Nanobody mutations against L-xylulose reductase

The target is L-xylulose reductase: MELGLAGRRALVTGAGKGIGRSTVQALHAAGARVVAVSRTQADLDSLVRETQCPGIEPVCVDLGNWEATEKVLSSVGPVDFLVNNAGMALLQPFLEVTKEAFDTSFDVNLRAVMQVSQIIARGLIARGAAGAIVNVSSQASQRAVTNHSVYCSTKGALDMLTKVMALELGPHKIRVNAVNPTVVMTPMGQANWSDPHKAKAMLDRIPLGRFAEVENVVDTILFLLSDRSNMTTGATVPVDGGFLAT

Starting nanobody, numbered sequentially along the chain: QVQLQESGGGLVQAGGSLRLSCAASGRTVDDLNMGWFRQAPGKEREFVATIIAKARVTYYTDSVKGRFTISRDNAKNTVYLQMNSLKPDDTAVYYCAADDEYSLAFLSEDDFSYWGQGTQVTVSS

Here is the predicted structure of the unmutated complex.
């Protein structure tokens, strides 16, 4: 199936591991050029080596740093598609949440999304070009999870930011959507959910009876970037096996 | 690049204390997620403790919680693991690890890109 991504240029944050890394690889396989943004140089080096390709442009920057982000990303040139995937989860019981964990989580999970999206959207508008943005949110934006008060808050805010961006950027032909995955079987997800009792408790609440694979999320991301979804904007799209429907 | 060198391992009696050090070069430890892992003979490498860059949040595996403390000294560019009330089950090679990506929880060896060579800790009964 052709998604019309070939010859276009995408920027992906959190590109070093997991969903972000697989999204870079899938976009490249679809013929797009990709700016892969990560804080970890070793992950970017391995990504470039594994794809053996000139179409992936690694950019190493700490998105929690406003000034560094502005400096580096203002100079990356024209970008048609943005995937905001960088994120973190600092787990603390609600009564033990620290100021530093709160601030760091919001800097990365929300403020960086706003800032990177401003940079890319301004570039699109200046060129008179249509574009698309996908924000990687979570089922936790809509379902409370123990010890995740900060994470849930950042993702809830991200869902609302997605809607406001869609409202304001729609007149400029820029679509903005979120994907809201459940537990995803990255190597990290496999390690965190290897306990059969913990896994069963979660799986019993998922109508399709299994955790998402990375490819499930990536496929939805690519669809939402493509013209095949050209009337879809402001949506928060679960990739959760039906978890949030129940 | 980040290079990590562990020290401070040795033989100690049960109930005793030991302090492991991990000296970093190439990057400031305050900018890195730093962790300790251990591998007992015949077992998989397991998570022990992590301290998160800038956020100062720490995580511990259940079996060491309350007995071990991870900390860092930015002036010496070093991370410490203070190990108190040691048990024979704590016998292992202890590895220092580092990463600078924003990710979930930092509890798996796959979360860390940089590793030290390890230091042996042996706890006698």
């Amino acid at each position: 199936m052709e998604l019309g991504l070939a010859g276009r240029r995408a920027l992906v944050t959190g590109a070093g591991k997991g969903i972000g890394r697989s999204t870079v690889q899938a976009l490249h396989a679809a013929g797009a050029r990709v700016v892969a943004v990560s804080r970890t140089q070793a992950d970017l080096d391995s990504l470039v080596r594994e794809t053996q390709c000139p179409g992936i442009e690694p950019v190493c920057v700490d998105l929690g740093n406003w000034e560094a982000t502005e400096k580096v990303l203002s100079s990356v040139g024209p970008v048609d598609f943005l995937v905001n995937n960088a994120g973190m989860a600092l787990l603390q019981p609600f009564l033990e949440v620290t100021k530093e964990a709160f601030d760091t989580s919001f800097d990365v999970n929300l403020r960086a999304v706003m800032q990177v999206s401003q940079i890319i959207a301004r570039g699109l508008i200046a060129r008179g070009a249509a574009g698309a943005i996908v924000n990687v949110s979570s089922q936790a934006s809509q379902r409370a999870v123990t010890n995740h008060s900060v994470y849930c808050s950042t993702k809830g805010a991200l869902d609302m930011l997605t809607k406001v961006m869609a409202l304001e950027l729609g007149p400029h032909k820029i679509r903005v959507n979120a994907v809201n995955p459940t537990v995803v079987m990255t190597p990290m997800g496999q390690a965190n959910w290897s306990d059969p009792h913990k896994a069963k408790a979660m799986l019993d609440r998922i109508p399709l009876g299994r955790f998402a694979e990375v490819e499930n999320v990536v496929d939805t991301i690519l669809f939402l970037l493509s013209d095949r979804s050209n009337m879809t904007t402001g949506a928060t799209v679960p990739v959760d096996g039906g978890f949030l429907a129940t | 690049q980040v290079q990590l060198q562990e020290s401070g391992g040795g033989l100690v009696q049960a109930g005793g204390s030991l302090r492991l050090s991990c000296a970093a070069s190439g990057r400031t430890v305050d900018d890195l997620n730093m962790g300790w892992f251990r591998q007992a003979p015949g077992k998989e490498r397991e998570f022990v403790a992590t301290i998160i860059a800038k956020a100062r949040v720490t995580y511990y595996t259940d079996s060491v919680k309350g007995r071990f403390t991870i900390s860092r000294d930015n002036a010496k560019n070093t991370v410490y693991l203070q190990m108190n009330s040691l048990k024979p089950d704590d016998t292992a090679v202890y590895y220092c690890a580092a990463d600078d990506e924003y990710s979930l929880a930092f509890l798996s060896e796959d979360d860390f890109s940089y590793w030290g060579q390890g230091t042996q800790v042996t706890v006698s009964s």

All structures and binding changes described here are computed predictions, not experimental observations.

1. In the presence of K54R/S103Q, predicted binding to the target appears essentially unaffected. In CDR2, K54 only grazes target E100, whereas R54 forms a salt bridge with target D62 but sits near the like charge of target R39. In CDR3, Q103 replaces light contacts with packing against target K17 and a backbone hydrogen bond to target G87. The added contacts bring no clear benefit, and the starting design remains the baseline.

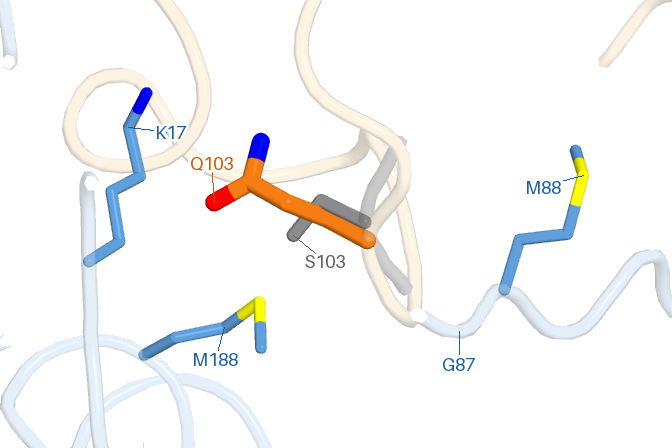
S103Q beside target K17, G87, M88 and M188, with the old side chain in gray, the new one in orange and target residues in blue. Here and below, any dashes link polar atoms that lie close in one sampled model; the text counts only contacts that most of the models share.

2. A55V/A105N/L107F is expected to strengthen the complex with the target. In CDR2, A55 barely reaches the target, while the larger V55 rests against target E100. Neither N105 nor F107 holds a steady contact, although the neighboring binder residue F106 now packs against target L90. Better packing may explain the gain, but no single mutation can be credited. All three enter the baseline.

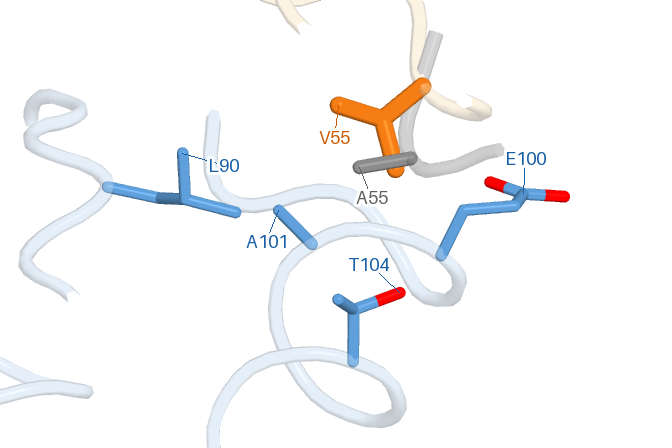
A55V with target L90, E100, A101 and T104.

3. Where K54S/F106D/F107P is made, the binder's predicted affinity drops sharply. Position 54 makes little contact either way, but D106 gives up the packing of F106 against target L90. The pose shifts, and the binder loses both the S103 backbone hydrogen bond to target A89 and the L104 contact with target Y151. Aspartate is a poor partner for leucine, and proline may distort CDR3 even without touching the target. The baseline is kept.

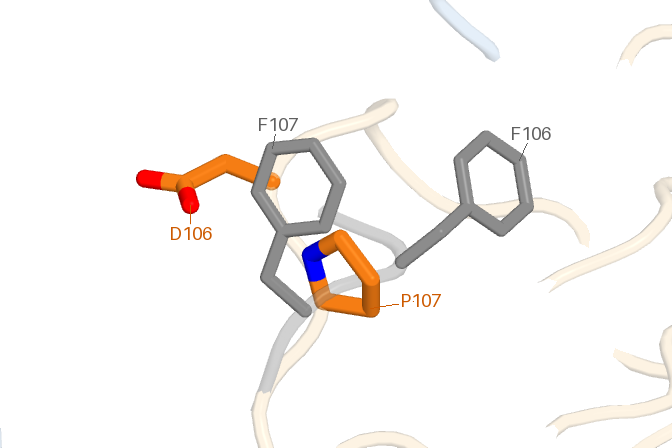
F106D/F107P, with the old binder laid onto the new pose and no target residue near enough to draw.

4. E101D/L104E is predicted to make the nanobody a tighter binder than the baseline. E104 retains the leucine's packing against target M88 and Y151, and adds contact with target A89, a hydrogen bond to target Y151 and a salt bridge with target K155. Glutamate seems to suit a site that offers both nonpolar surface and polar partners. The shorter D101 still bonds to target S38, but loses its bond to the target R39 backbone and its side-chain bond to target T40. The contacts point toward E104, though its effect is not isolated. Both mutations carry forward.

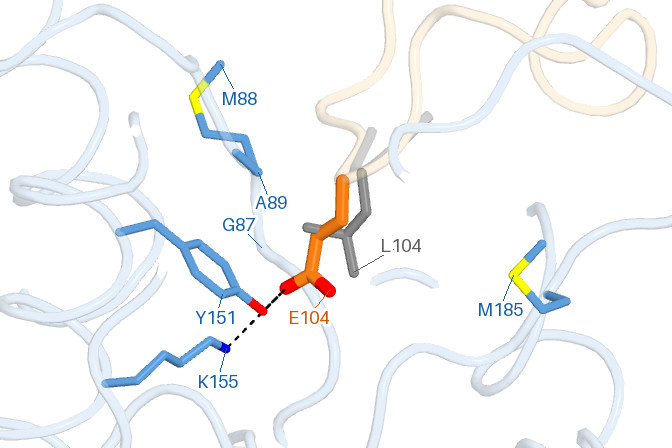
L104E among target M88, A89, Y151 and K155.

5. With Y102F/F107D/D110K present, modelled binding appears greatly diminished. F102 still lies against target R39, M88 and V108, but without the hydroxyl it loses the hydrogen bond and packing with target D62. K110 puts a positive charge in place of a negative one near target K17, and binder S113 loses its hydrogen bond to that lysine. Position 107 has no steady contact before or after. Both the missing hydroxyl and the charge reversal could contribute, and the baseline stands.

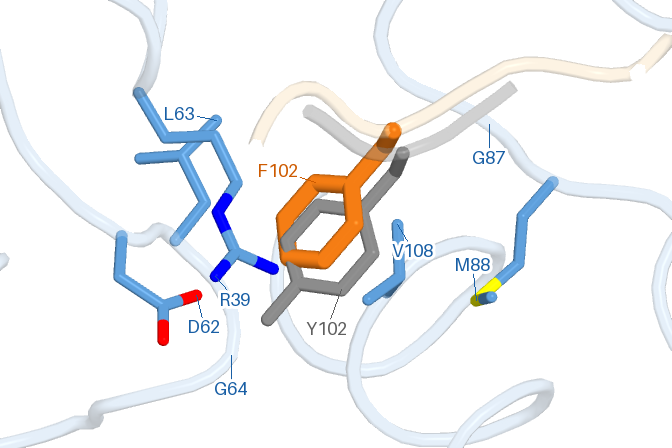
Y102F with target R39, D62, M88 and V108.

6. D101E/E104V/F112Y is expected to weaken the complex. V104 preserves packing against target M88, A89 and Y151, but cannot make the hydrogen bond to target Y151 or the salt bridge with target K155. E101 recovers a bond to the target R39 backbone, and either ring at 112 only brushes target K17. Together with mutant 4, this suggests that position 104 benefits from a carboxylate as well as packing, although 101 changes in both mutants. None of these mutations is kept.

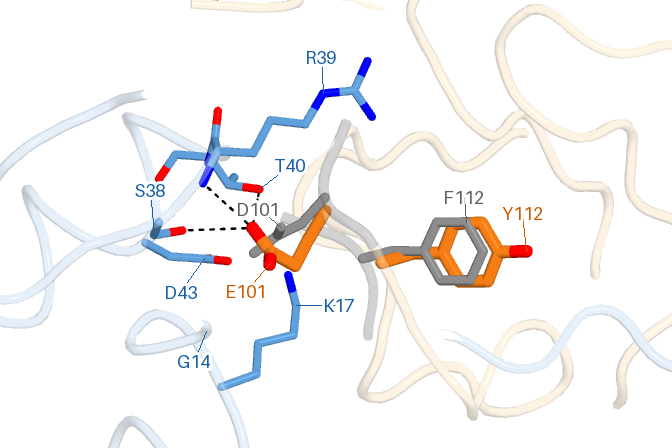
D101E/F112Y near target K17, S38, R39, T40 and D43.

7. Where D100S/S108D is made, computed affinity climbs. S100 keeps the aspartate's hydrogen bonds to target R39 and T40 and adds one to the target R39 backbone. Its binder neighbors also engage more closely, D99 with target T40 and D101 with target R39. Removing the middle charge from three consecutive aspartates may help the loop settle. D108 makes no lasting contact, but an indirect contribution cannot be excluded. This mutant becomes the baseline.

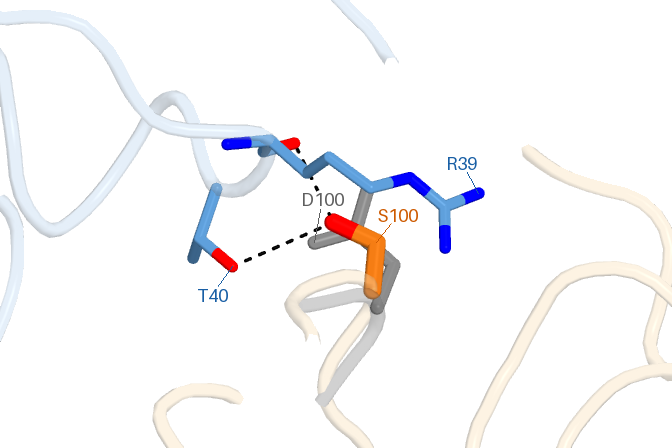
D100S next to target R39 and T40.

8. Y59K/D99Y/Y114G is predicted to make the nanobody a much looser binder than the baseline. The mutant cannot be placed reliably on the target, so its contacts are unknown. In the baseline, Y59 packs against target L91 and bonds to its backbone, D99 forms a salt bridge with target K17, and Y114 lies against target T40 and A42. Replacing all three plausibly removes support from several parts of the interface at once. The baseline is unchanged.

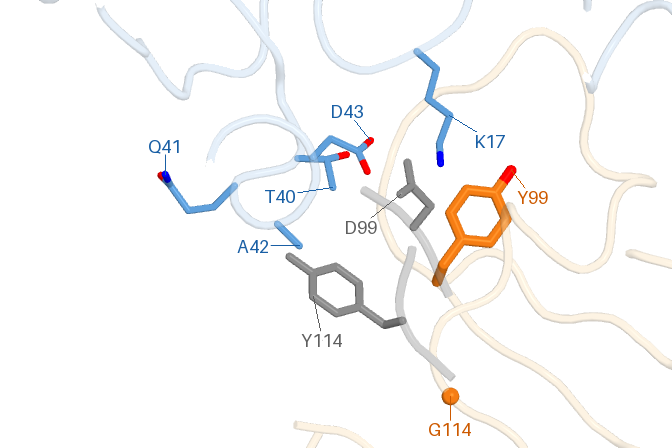
D99Y/Y114G with target K17, T40, A42 and D43.

9. In the presence of D101H/Y102T, predicted binding appears strongly diminished. H101 contacts target K17 but gives up the hydrogen bond to target S38 and packing against target R39. The small T102 keeps contact with target V108 and bonds to the target G87 backbone, yet loses the tyrosine's contacts with target R39, D62 and M88. The salt bridge from binder E104 to target K155 also disappears. New contacts from CDR1 and CDR2 apparently cannot compensate, and the mutant is dropped.

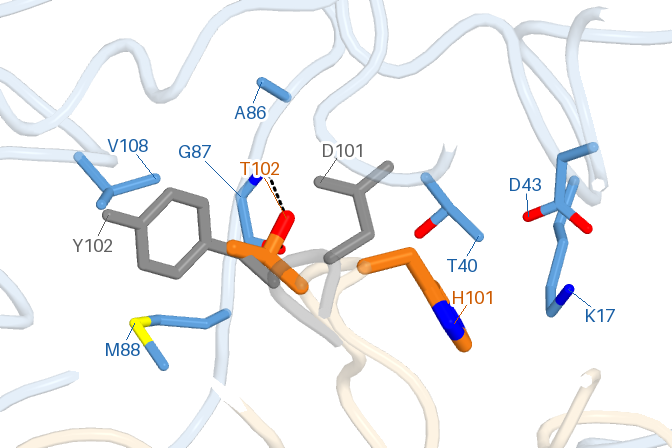
D101H/Y102T with target K17, T40, G87 and V108.

10. K54R/F112Y is expected to strengthen the complex. K54 has no steady partner, whereas R54 forms a salt bridge with target D62, despite the nearby positive charge of target R39. Y112, like the phenylalanine, only skims target K17, and binder D101 gains a bond to the target R39 backbone. The salt bridge is a plausible contributor, but it also forms in mutant 1 without a net gain, so any benefit may depend on the surrounding sequence. Both mutations join the baseline.

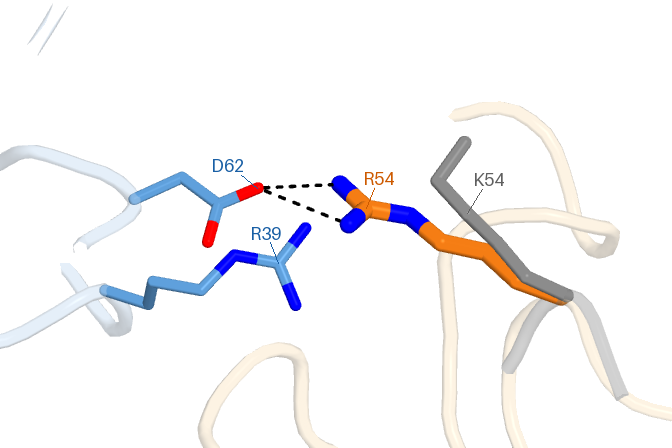
K54R beside target R39 and D62.

11. Where D99S/D101Q is made, predicted affinity falls steeply. S99 loses the salt bridge with target K17 and the contacts with target T40. Q101 retains only its backbone hydrogen bond to target T40, letting go of target S38 and R39. Binder D111 and S113 also lose their hold on target K17. The two aspartates seem well matched to this patch of basic and hydroxyl side chains, though their separate roles are unresolved. The baseline keeps both.

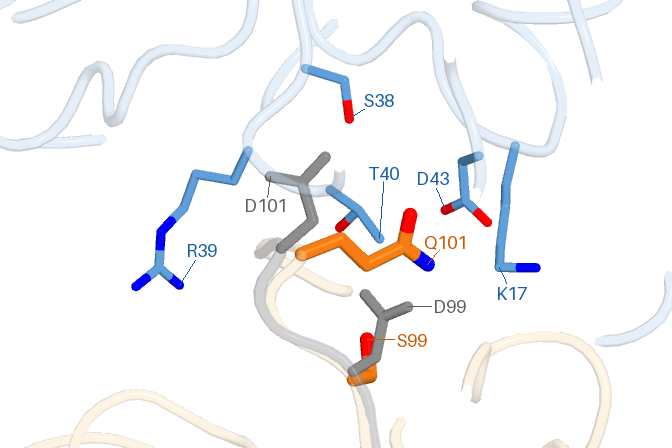
D99S/D101Q with target K17, S38, R39, T40 and D43.

12. V55Y/N105S makes the nanobody, by prediction, a looser binder than the baseline. Y55 reaches beyond target E100 to pack against target M88, L90, A101 and T104, and hydrogen bonds to the last. However, binder R54 switches its salt bridge from target D62 to target E100, and binder F106 no longer packs against target L90. S105 loses only a faint contact with target Q190. The bulky tyrosine may win its contacts at its neighbors' expense. Neither mutation is retained.

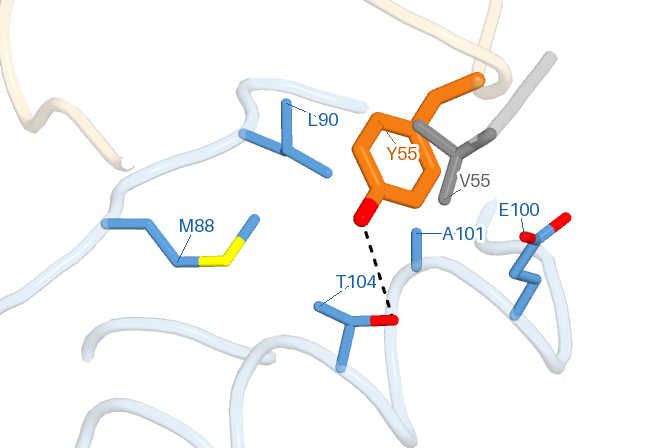
V55Y among target M88, L90, E100, A101 and T104.

13. With D99Y/F106Y present, modelled binding appears diminished. Y99 loses the salt bridge with target K17 and merely brushes target T40, while binder D111 and S113 again disengage from target K17. Y106 only grazes target L90, against which the phenylalanine packs. Mutants 8 and 11 also replace D99 and fare poorly, which suggests that the acid matters, although it is never changed alone. The baseline holds.

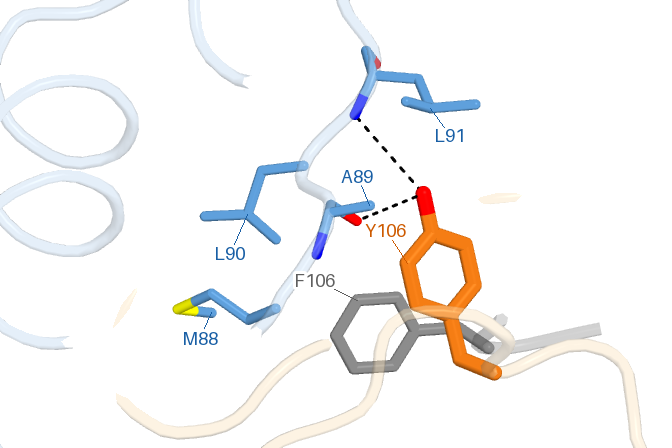
F106Y near target M88, A89, L90 and L91.

14. R56N/E109D is expected to leave the strength of the complex about unchanged. R56 has only a glancing contact with target E100, and N56 has no stable one. Either acid at 109 lightly touches target M188, against which binder D108 now packs. Both mutated positions appear peripheral, which may explain their tolerance. The baseline stays as it is.

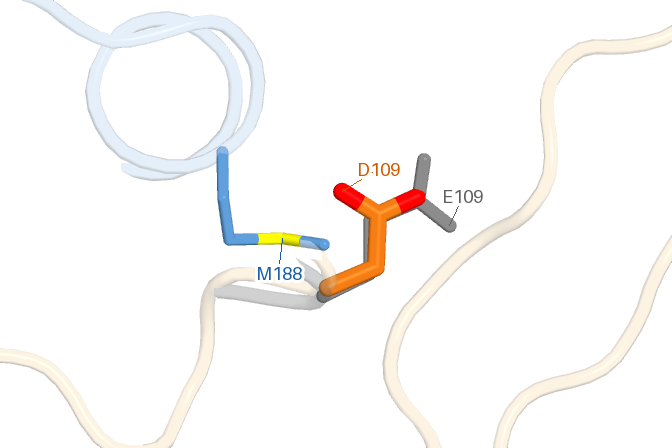
E109D beside target M188.

The best design overall is mutant 10, which carries K54R/A55V/D100S/E101D/L104E/A105N/L107F/S108D/F112Y. It is predicted to bind far better than the starting nanobody, and its interface is modelled with confidence.

Final sequence: QVQLQESGGGLVQAGGSLRLSCAASGRTVDDLNMGWFRQAPGKEREFVATIIARVRVTYYTDSVKGRFTISRDNAKNTVYLQMNSLKPDDTAVYYCAADSDYSENFFDEDDYSYWGQGTQVTVSS

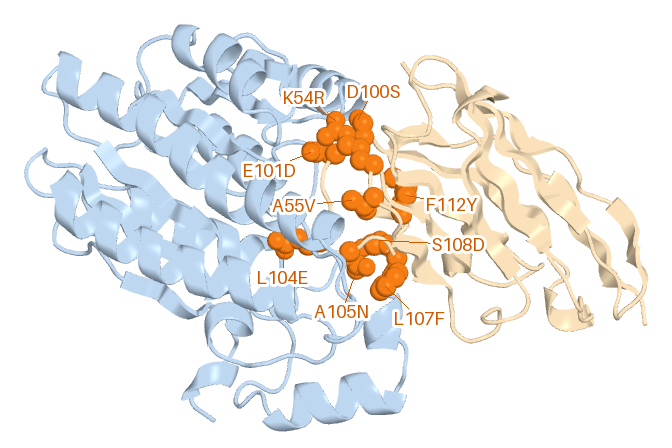
The whole final complex, with the target in pale blue, the binder in pale orange and side chains that differ from the start as orange spheres.

The predictions favor an interface carried by binder residues 99 to 104 of CDR3. Aspartates at 99 and 101, with a small neutral serine between them, suit target K17, S38, R39 and T40. Position 102 favors tyrosine, whose ring packs against target R39, M88 and V108 while its hydroxyl bonds to target D62. Position 104 favors glutamate, which reaches target Y151 and K155. Around this core, aromatic side chains at 59, 106 and 114 meet target L91, L90 and A42, respectively, while R54 pairs with target D62 and a modestly sized V55 contacts target E100.

Because every mutant combines mutations, these preferences are inferences. On that basis, the predictions disfavor removing the acids at 99, 101 or 104, replacing Y102, making 106 more polar, or introducing proline at 107 or lysine at 110. They also caution against a bulky residue at 55, where extra contacts come with the loss of existing ones.